Side-chain changes in a minibinder against a response regulator receiver domain

The site on this target, a response regulator receiver domain-containing protein from Hyphomicrobiales, posed a mixed chemical problem. A helix exposed nonpolar side chains among acidic and basic ones, and the neighbouring loops held a cluster of carboxylates beside a lysine. A binder had to cover the greasy surface while accommodating charges of both signs. All structures and outcomes described here were predicted by a model, and none came from experiment.

Target sequence: MKSPILIVEDDTAVRDSLRMVLEIYGYAVEVFASGEALLTYKNLGGSRCVILDVNLPGASGLETLARMHAEKIAIPAIVVSGRANRDARAQAEKLKALAFFDKPIDIDALLTTLHALGT

Starting binder, a 77-residue minibinder: QKRPALEVFSKKDKAVNVYPLSPDIIIRDVKIEETDDNVTITLEIDKGGEPRTFRRTIDKEEDKTVSKDSIRIKKPN

Co-folded model of the target and the binder:
């Protein structure tokens, strides 16, 4: 079984549609509605990558990423924002995110980024 | 649209997301079925000459605003 791509998004239609797209391309996927749910996932540190929406209930995706660094969880992170957000992009860069996408996500760019992670 | 795509309405962003698929994917059938309790998307595709079926059920208890109109699949032509 492949290490999963993790998706953190509270909008169920968006989350489950993105999951379906990645599954079509052969990725294993796990989904979470909040950063808090992500941080309790037992296999978090063994996962391939996390895709974090900035705008979440509770802690933001950026606060969640900062918490992952504080807990020494070093998996690659891709940050996604629903509006052009210069402050969110700058903070994602400071937190060493692998990539930052505005919504709507450019799926071809996302897939290229995921493919580059390799095995 | 020259590629098949999933179109998804985002309540949070009040916008439609478009997820184009590779042009070598052929969508054979799509069913979006809504009951009182859920919305189920069933997608039958050919990819590389191999048939595949993908099914995803969204529970309305998780999100009472989801409906069959939240997700659309667009075929080319």
């Amino acid at each position: 079984m492949k290490s999963p791509i993790l998706i953190v998004e509270d909008d169920t239609a968006v989350r489950d549609s993105l999951r379906m797209v990645l599954e079509i391309y052969g990725y294993a996927v796990e989904v979470f509605a909040s950063g808090e749910a992500l941080l309790t996932y037992k296999n978090l540190g063994g996962s391939r990558c996390v895709i974090l929406d900035v705008n979440l209930p509770g802690a933001s995706g950026l606060e969640t990423l900062a918490r992952m660094h504080a807990e020494k969880i070093a998996i690659p992170a891709i940050v996604v924002s629903g509006r052009a957000n210069r402050d969110a992009r700058a903070q994602a860069e400071k937190l060493k995110a692998l990539a930052f996408f505005d919504k709507p996500i450019d799926i071809d760019a996302l897939l290229t980024t995921l493919h580059a992670l390799g095995t | 649209q020259k590629r098949p795509a999933l179109e998804v309405f985002s309540k949070k962003d009040k916008a439609v997301n478009v997820y184009p698929l590779s042009p070598d994917i052929i969508i054979r059938d799509v069913k979006i079925e809504e009951t009182d309790d859920n919305v189920t998307i069933t997608l039958e595709i050919d990819k590389g000459g191999e048939p595949r079926t993908f099914r995803r059920t969204i529970d309305k208890e998780e999100d009472k605003t989801v409906s069959k109109d939240s997700i659309r699949i667009k075929k080319p032509n």

Each candidate was made from the template, meaning the best design up to that point, and was compared with it. The starting binder was the first template, and changes were carried forward only where a new template is named.

1. Binding was evaluated for isoleucine in place of Val18, which was predicted neither to help nor to hurt. On the binder's second strand, valine had only grazed the target's Ile105, and isoleucine grazed Ile107 as well. The extra carbon probably buried too little surface to matter.

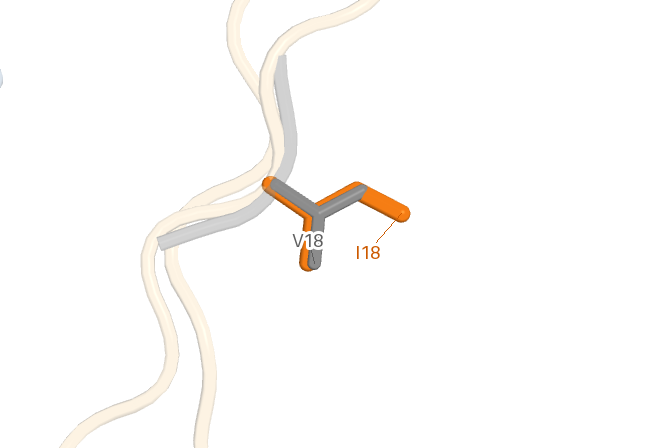
Isoleucine in place of Val18, with the old side chain gray and the new one orange; target residues, blue in these close-ups, were too distant to draw here. The close-ups each come from a single predicted structure, whose polar contacts are dashed; the discussion ignores those that don't recur across predictions.

2. Once tryptophan was in place of Phe54, predicted affinity was lower. Both rings, projecting from the binder's fifth strand, lay against the target's Met20, Glu23 and Ile24. The larger indole found no new partner and may have been harder to accommodate, though the contacts alone did not explain the loss.

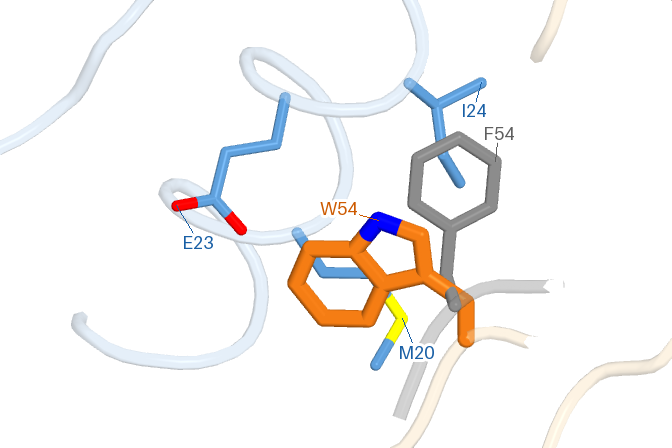
Tryptophan in place of Phe54, beside the target's Met20, Glu23 and Ile24.

3. Valine in place of Ile41 and tryptophan in place of Phe54 on the binder: predicted binding went down against the template. Val41, on the fourth strand, still met the target's Met20, and the indole now hydrogen-bonded to the target's Glu23. Elsewhere, the binder's Glu62 lost its contact and Asp63 its hydrogen bond with the target's Thr12. Tryptophan had been unfavorable alone, and neither the smaller residue at 41 nor the new hydrogen bond rescued it.

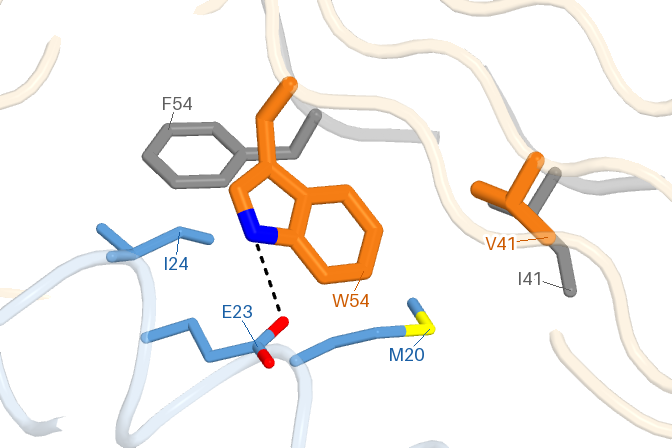
Tryptophan in place of Phe54 and valine in place of Ile41, with the target's Met20, Glu23 and Ile24.

4. As for phenylalanine in place of Arg3, the binder ended up with far worse predicted binding. The arginine, in a loop near the N terminus, had formed a salt bridge with the target's Asp108. Phenylalanine made no lasting contact, and the binder's Leu6 also left the target's Val21. The charge pair appeared to secure this edge of the interface, which an uncharged ring could not do.

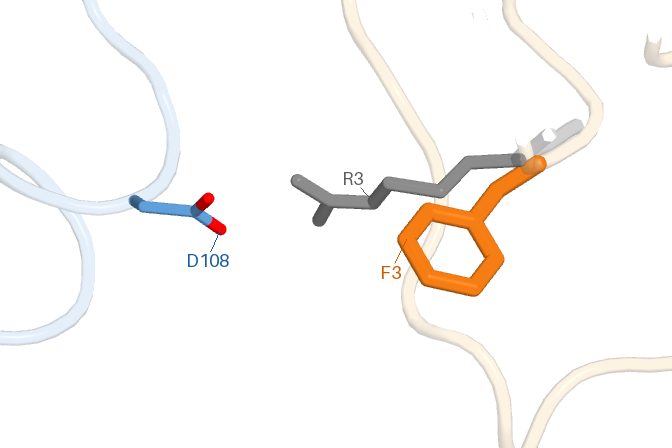
Phenylalanine in place of Arg3, with the target's Asp108.

5. Binding was evaluated for alanine in place of Asp13 and threonine in place of Asp63, which together were predicted to hurt it badly. These loop aspartates had supplied a salt bridge to the target's Lys103 and a hydrogen bond to its Thr12, respectively, and neither replacement stayed in contact. The binder's Lys11 also lost its backbone hydrogen bond to the target's Asp11, and the binder's Lys12 lost its salt bridges to Glu9 and Asp53. The polar network seemed to have loosened, but neither change could be singled out.

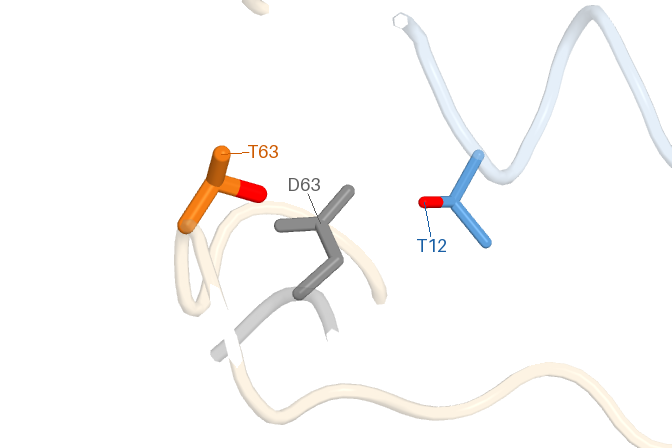
Threonine in place of Asp63, with the target's Thr12.

6. Once methionine was in place of Arg3 and leucine in place of Phe54, affinity was computed to be lower. Methionine gave up the salt bridge to the target's Asp108, while leucine kept the target's Glu23 and Ile24 but no longer reached Met20. New contacts from the binder's Ile25 and Lys47 to the end of that helix did not compensate. The missing charge pair was a plausible cause, though leucine's share was unresolved.

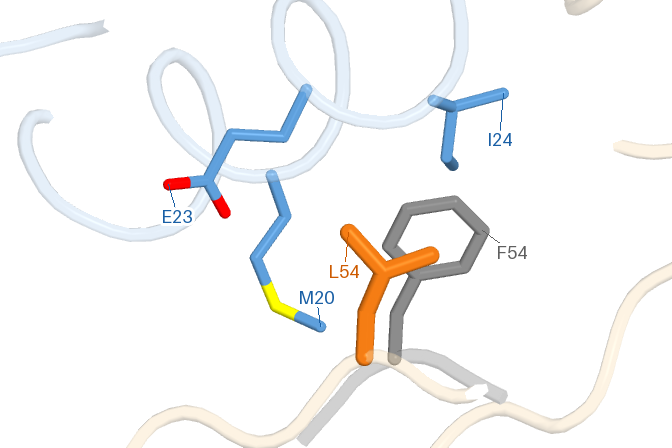
Leucine in place of Phe54, with the target's Met20, Glu23 and Ile24.

7. Alanine in place of Phe54 on the binder: modelled binding was about flat against the template, which was kept. The methyl group still touched the target's Met20 and Ile24, though not Glu23. A few contacts elsewhere dropped away, including the hydrogen bond from the binder's Asp63 to the target's Thr12. Position 54 apparently needed no aromatic ring, tolerating less bulk better than more.

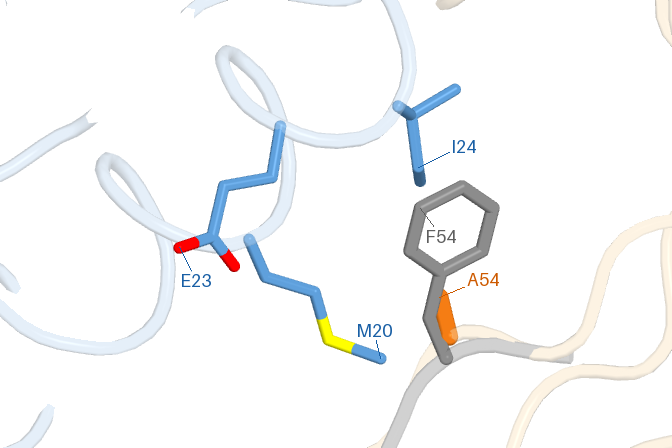
Alanine in place of Phe54, with the target's Met20, Glu23 and Ile24.

8. As for glutamate in place of Asp13 and glutamine in place of Arg56, the binder ended up binding better in the prediction, and this candidate became the template. Arg56, on the fifth strand, had paired with the target's Glu23 but also sat beside the positive Arg19. Neutral glutamine lay against the target's Asp16 and Met20. Glu13 touched the target's Lys103 without the former salt bridge, and the binder's Lys12 gained a backbone hydrogen bond to the target's Asp11. Relief of repulsion or a better-seated loop might have been responsible; the two changes were not separated.

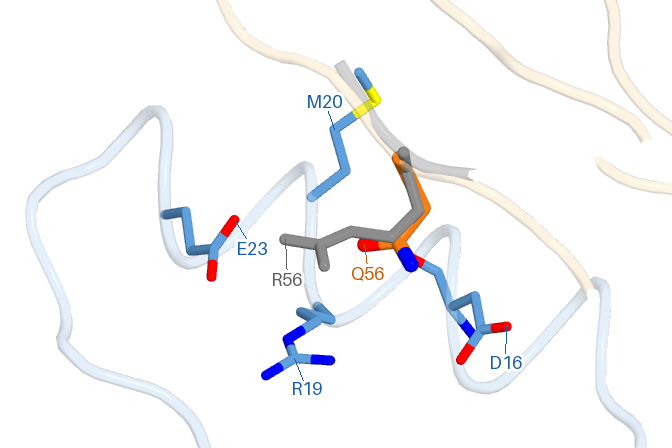
Glutamine in place of Arg56, with the target's Asp16, Arg19, Met20 and Glu23.

9. Binding was evaluated for asparagine in place of Asp63, which was predicted to hurt it greatly. The amide preserved the contact and hydrogen bond with the target's Thr12 and removed a negative charge near the target's Asp11, while the binder's Gln56 lost touch with the target's Asp16. These small differences did not explain so large a drop. The carboxylate may have mattered to the shape of its loop or to longer-range electrostatics.

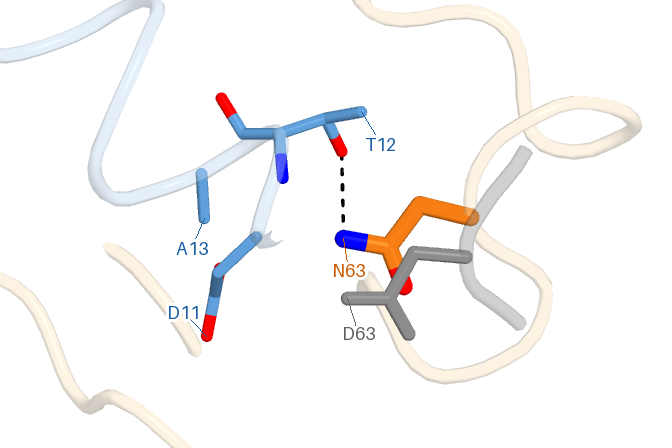
Asparagine in place of Asp63, with the target's Asp11, Thr12 and Ala13.

10. Once leucine was in place of Val8 and glycine in place of Ser22, predicted affinity was much lower. Val8, on the first strand, had fitted against the target's Ala13, Val14 and Ser17, and leucine lost Ser17. Glycine kept the loop's backbone hydrogen bond to the target's Tyr25 but lost serine's other contact with that residue. The binder's Pro20 and Leu21 also lost nonpolar contacts. Either a poorer fit on the strand or a more flexible loop could have contributed.

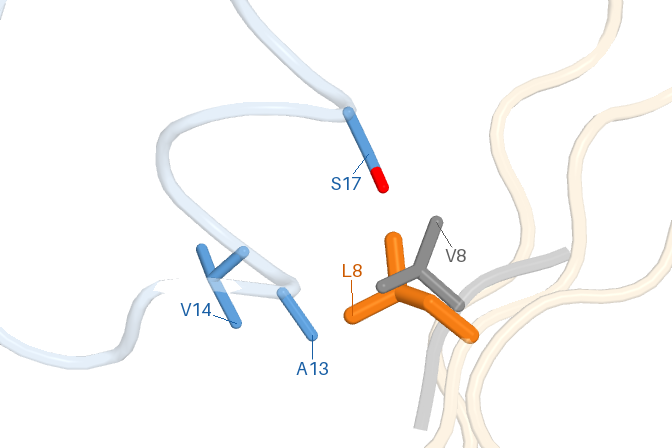
Leucine in place of Val8, with the target's Ala13, Val14 and Ser17.

11. Proline in place of Ile58 on the binder: computed binding fell far below the template's. Isoleucine had rested against the target's Thr12 and Asp16, whereas proline held no consistent contact. Proline lacks a backbone NH and suits strands poorly, so it probably distorted the fifth strand as well as removing a useful side chain.

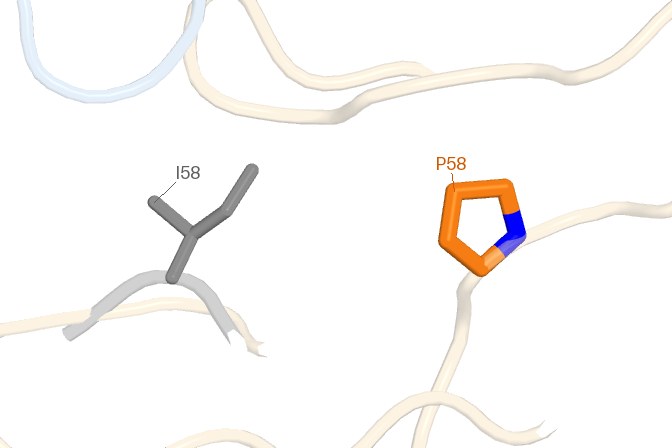
Proline in place of Ile58, with the old binder laid onto the new pose and no target residue near enough to draw.

12. As for tyrosine in place of Arg3 and leucine in place of Val66, the binder ended up with much weaker predicted binding. Leu66, in a loop, made fuller contact with the target's Ala13 than valine had. Tyrosine, however, lost the salt bridge to the target's Asp108, and the binder's Leu6 again left the target's Val21. The resemblance to candidate 4 pointed toward position 3, without clearing the leucine.

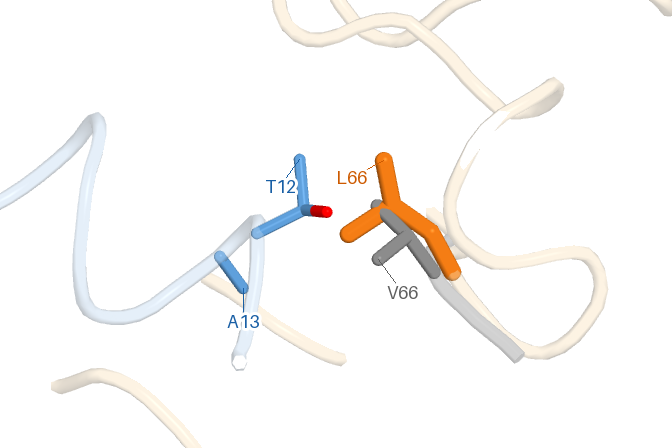
Leucine in place of Val66, with the target's Thr12 and Ala13.

13. Binding was evaluated for leucine in place of Tyr19 and valine in place of Glu62, which together were predicted to weaken it sharply. Tyr19, on the second strand, had spanned the target's Ser17, Leu18, Val21 and Ile107, and leucine fell short of Leu18. Valine removed Glu62's salt bridge to the target's Arg15 and only brushed Thr12. Shallower nonpolar contact and the missing charge pair were both credible causes.

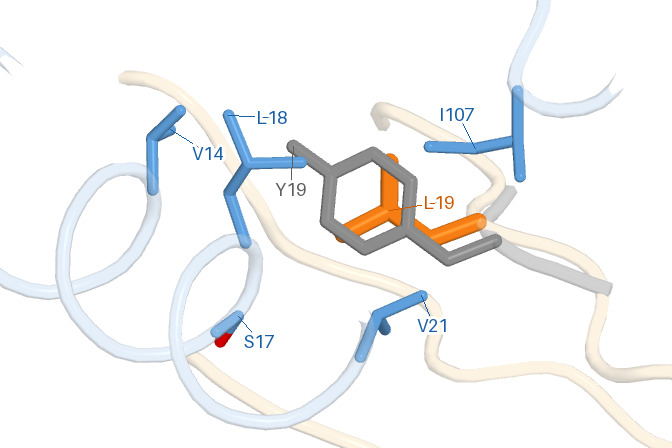
Leucine in place of Tyr19, with the target's Val14, Ser17, Leu18, Val21 and Ile107.

14. Once alanine was in place of Leu21, predicted affinity was far lower. This loop leucine had covered the target's Val21 and Ile24. With alanine the model could not place the binder reliably, so no new contacts could be read. The leucine probably served as a hydrophobic anchor that a methyl group was too small to replace.

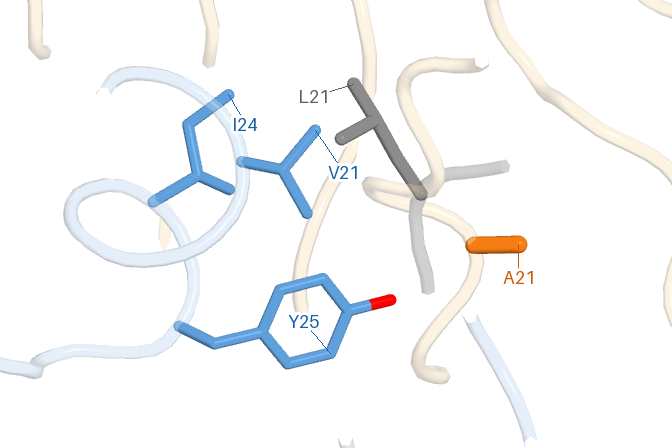
Alanine in place of Leu21, with the target's Val21, Ile24 and Tyr25.

15. Glutamate in place of Pro20 on the binder: predicted binding went up, and the candidate became the template. Proline, on the second strand, had touched the target's Ile107 and made a backbone hydrogen bond to its Tyr25, whereas glutamate merely skimmed Ile107. The binder's Ile25 and Ile45 gained contacts with the target's Tyr25 and Ile24, respectively, although the binder's Leu21 lost Ile24. Glutamate's own contacts did not explain the gain; removing proline may have let the backbone settle differently.

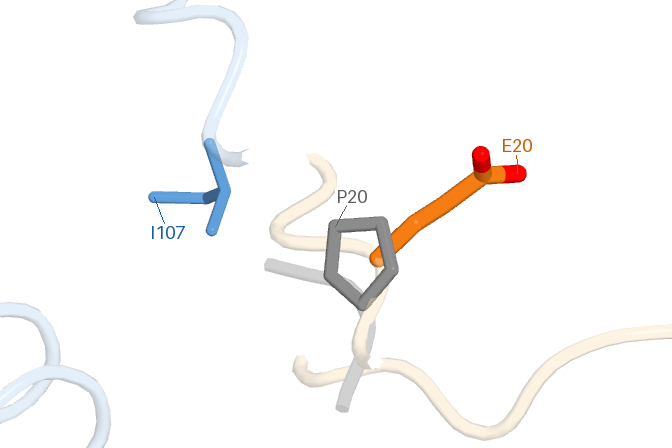
Glutamate in place of Pro20, with the target's Ile107.

16. As for methionine in place of Arg3, the binder ended up binding worse in the model. The salt bridge to the target's Asp108 vanished, and nothing else shifted appreciably. Methionine is long and flexible like arginine, so this single change suggested that the charged group was what counted. It could also account for the decline in candidate 6.

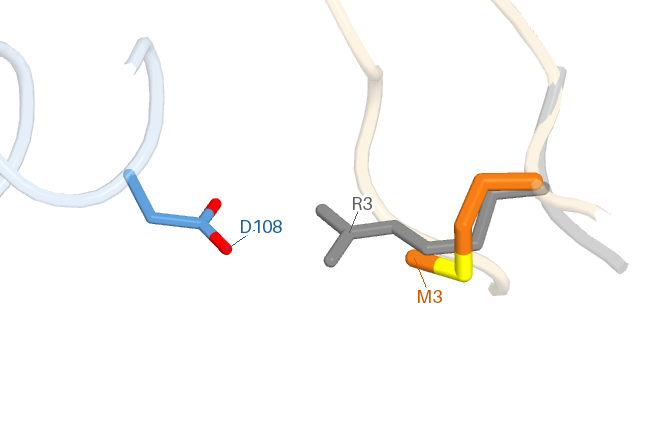
Methionine in place of Arg3, with the target's Asp108.

17. Binding was evaluated for asparagine in place of Gln56, which was predicted to make little difference, and glutamine was retained. The shorter amide still met the target's Asp16 and Met20 and added a hydrogen bond to Asp16, while the binder's Ser10 lost one to the target's Asp11. An exposed hydrogen bond competes with water, which may have limited its value.

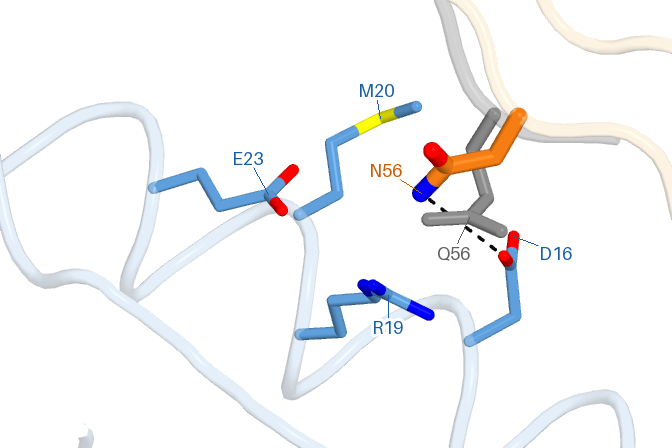
Asparagine in place of Gln56, with the target's Asp16, Arg19, Met20 and Glu23.

18. Once phenylalanine was in place of Tyr19 and leucine in place of Ser70, computed affinity was essentially unchanged. Phenylalanine kept tyrosine's contacts with the target's Ser17, Leu18, Val21 and Ile107, suggesting that the hydroxyl was dispensable. Loop position 70 stayed at the fringe of the target's Ala13 with either side chain.

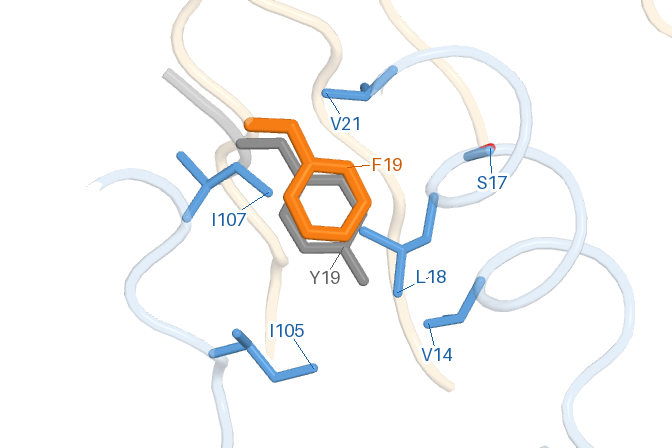
Phenylalanine in place of Tyr19, with the target's Val14, Ser17, Leu18, Val21, Ile105 and Ile107.

19. Arginine in place of Gln56 and aspartate in place of Ser70 on the binder: predicted binding was level with the template, which was kept. Arginine recovered both its salt bridge to the target's Glu23 and its proximity to the positive Arg19, effects that may have cancelled. Asp70 hardly reached the target's Ala13. Unless the aspartate masked a penalty, this cast doubt on glutamine as the source of the gain in candidate 8.

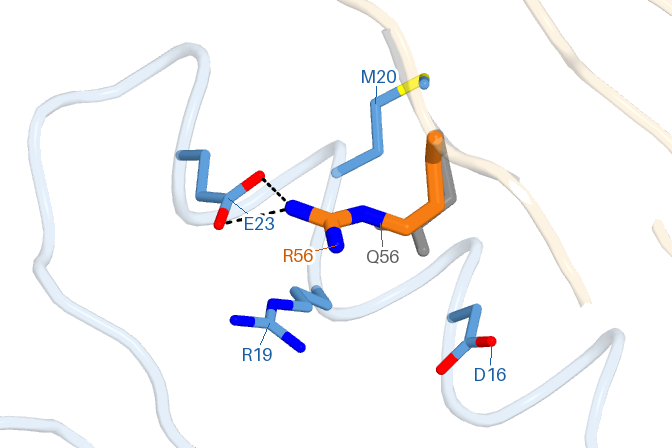
Arginine in place of Gln56, with the target's Asp16, Arg19, Met20 and Glu23.

The best design overall was candidate 15, carrying glutamate in place of Asp13, glutamate in place of Pro20 and glutamine in place of Arg56. Its predicted binding was far better than the starting binder's, and its interface was modelled with confidence.

Final binder: QKRPALEVFSKKEKAVNVYELSPDIIIRDVKIEETDDNVTITLEIDKGGEPRTFRQTIDKEEDKTVSKDSIRIKKPN

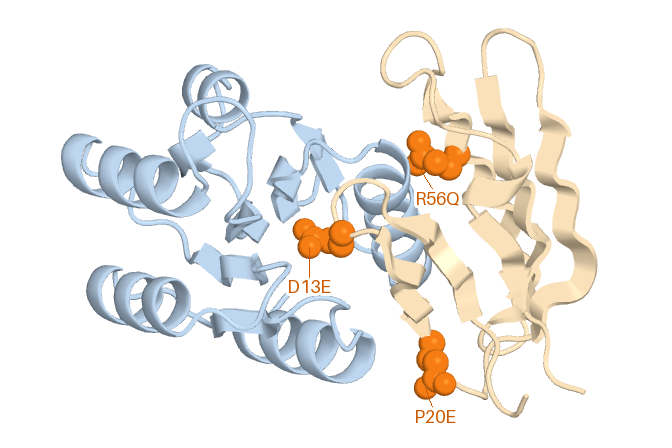
The whole final complex, with the target pale blue, the binder pale orange and the side chains that differ from the start as orange spheres.

For this target, the predictions favored a nonpolar core with charged residues around it. The core called for a leucine-sized side chain at binder position 21 against the target's Val21, and Ile58 against the target's Thr12 and Asp16. An aromatic ring at binder position 19, reaching the target's Leu18 and Ile107, and the binder's Val8, against the target's Ala13, Val14 and Ser17, also appeared worth keeping, although both were altered only in paired changes.

At the rim, the predictions favored the binder's Arg3 opposite the target's Asp108 and an aspartate at binder position 63 beside the target's Thr12. The final model also placed the binder's Lys12 among the target's Glu9, Asp10 and Asp53, its Glu13 by the target's Lys103, and its Glu62 against the target's Arg15, though none was tested alone. Glutamate was preferred to proline at binder position 20, while positions 18, 56 and 70 seemed tolerant of the residues tried.

The changes to avoid, by these predictions, were uncharged residues at binder positions 3 and 63, alanine at 21, proline at 58 and tryptophan at 54, where even alanine sufficed.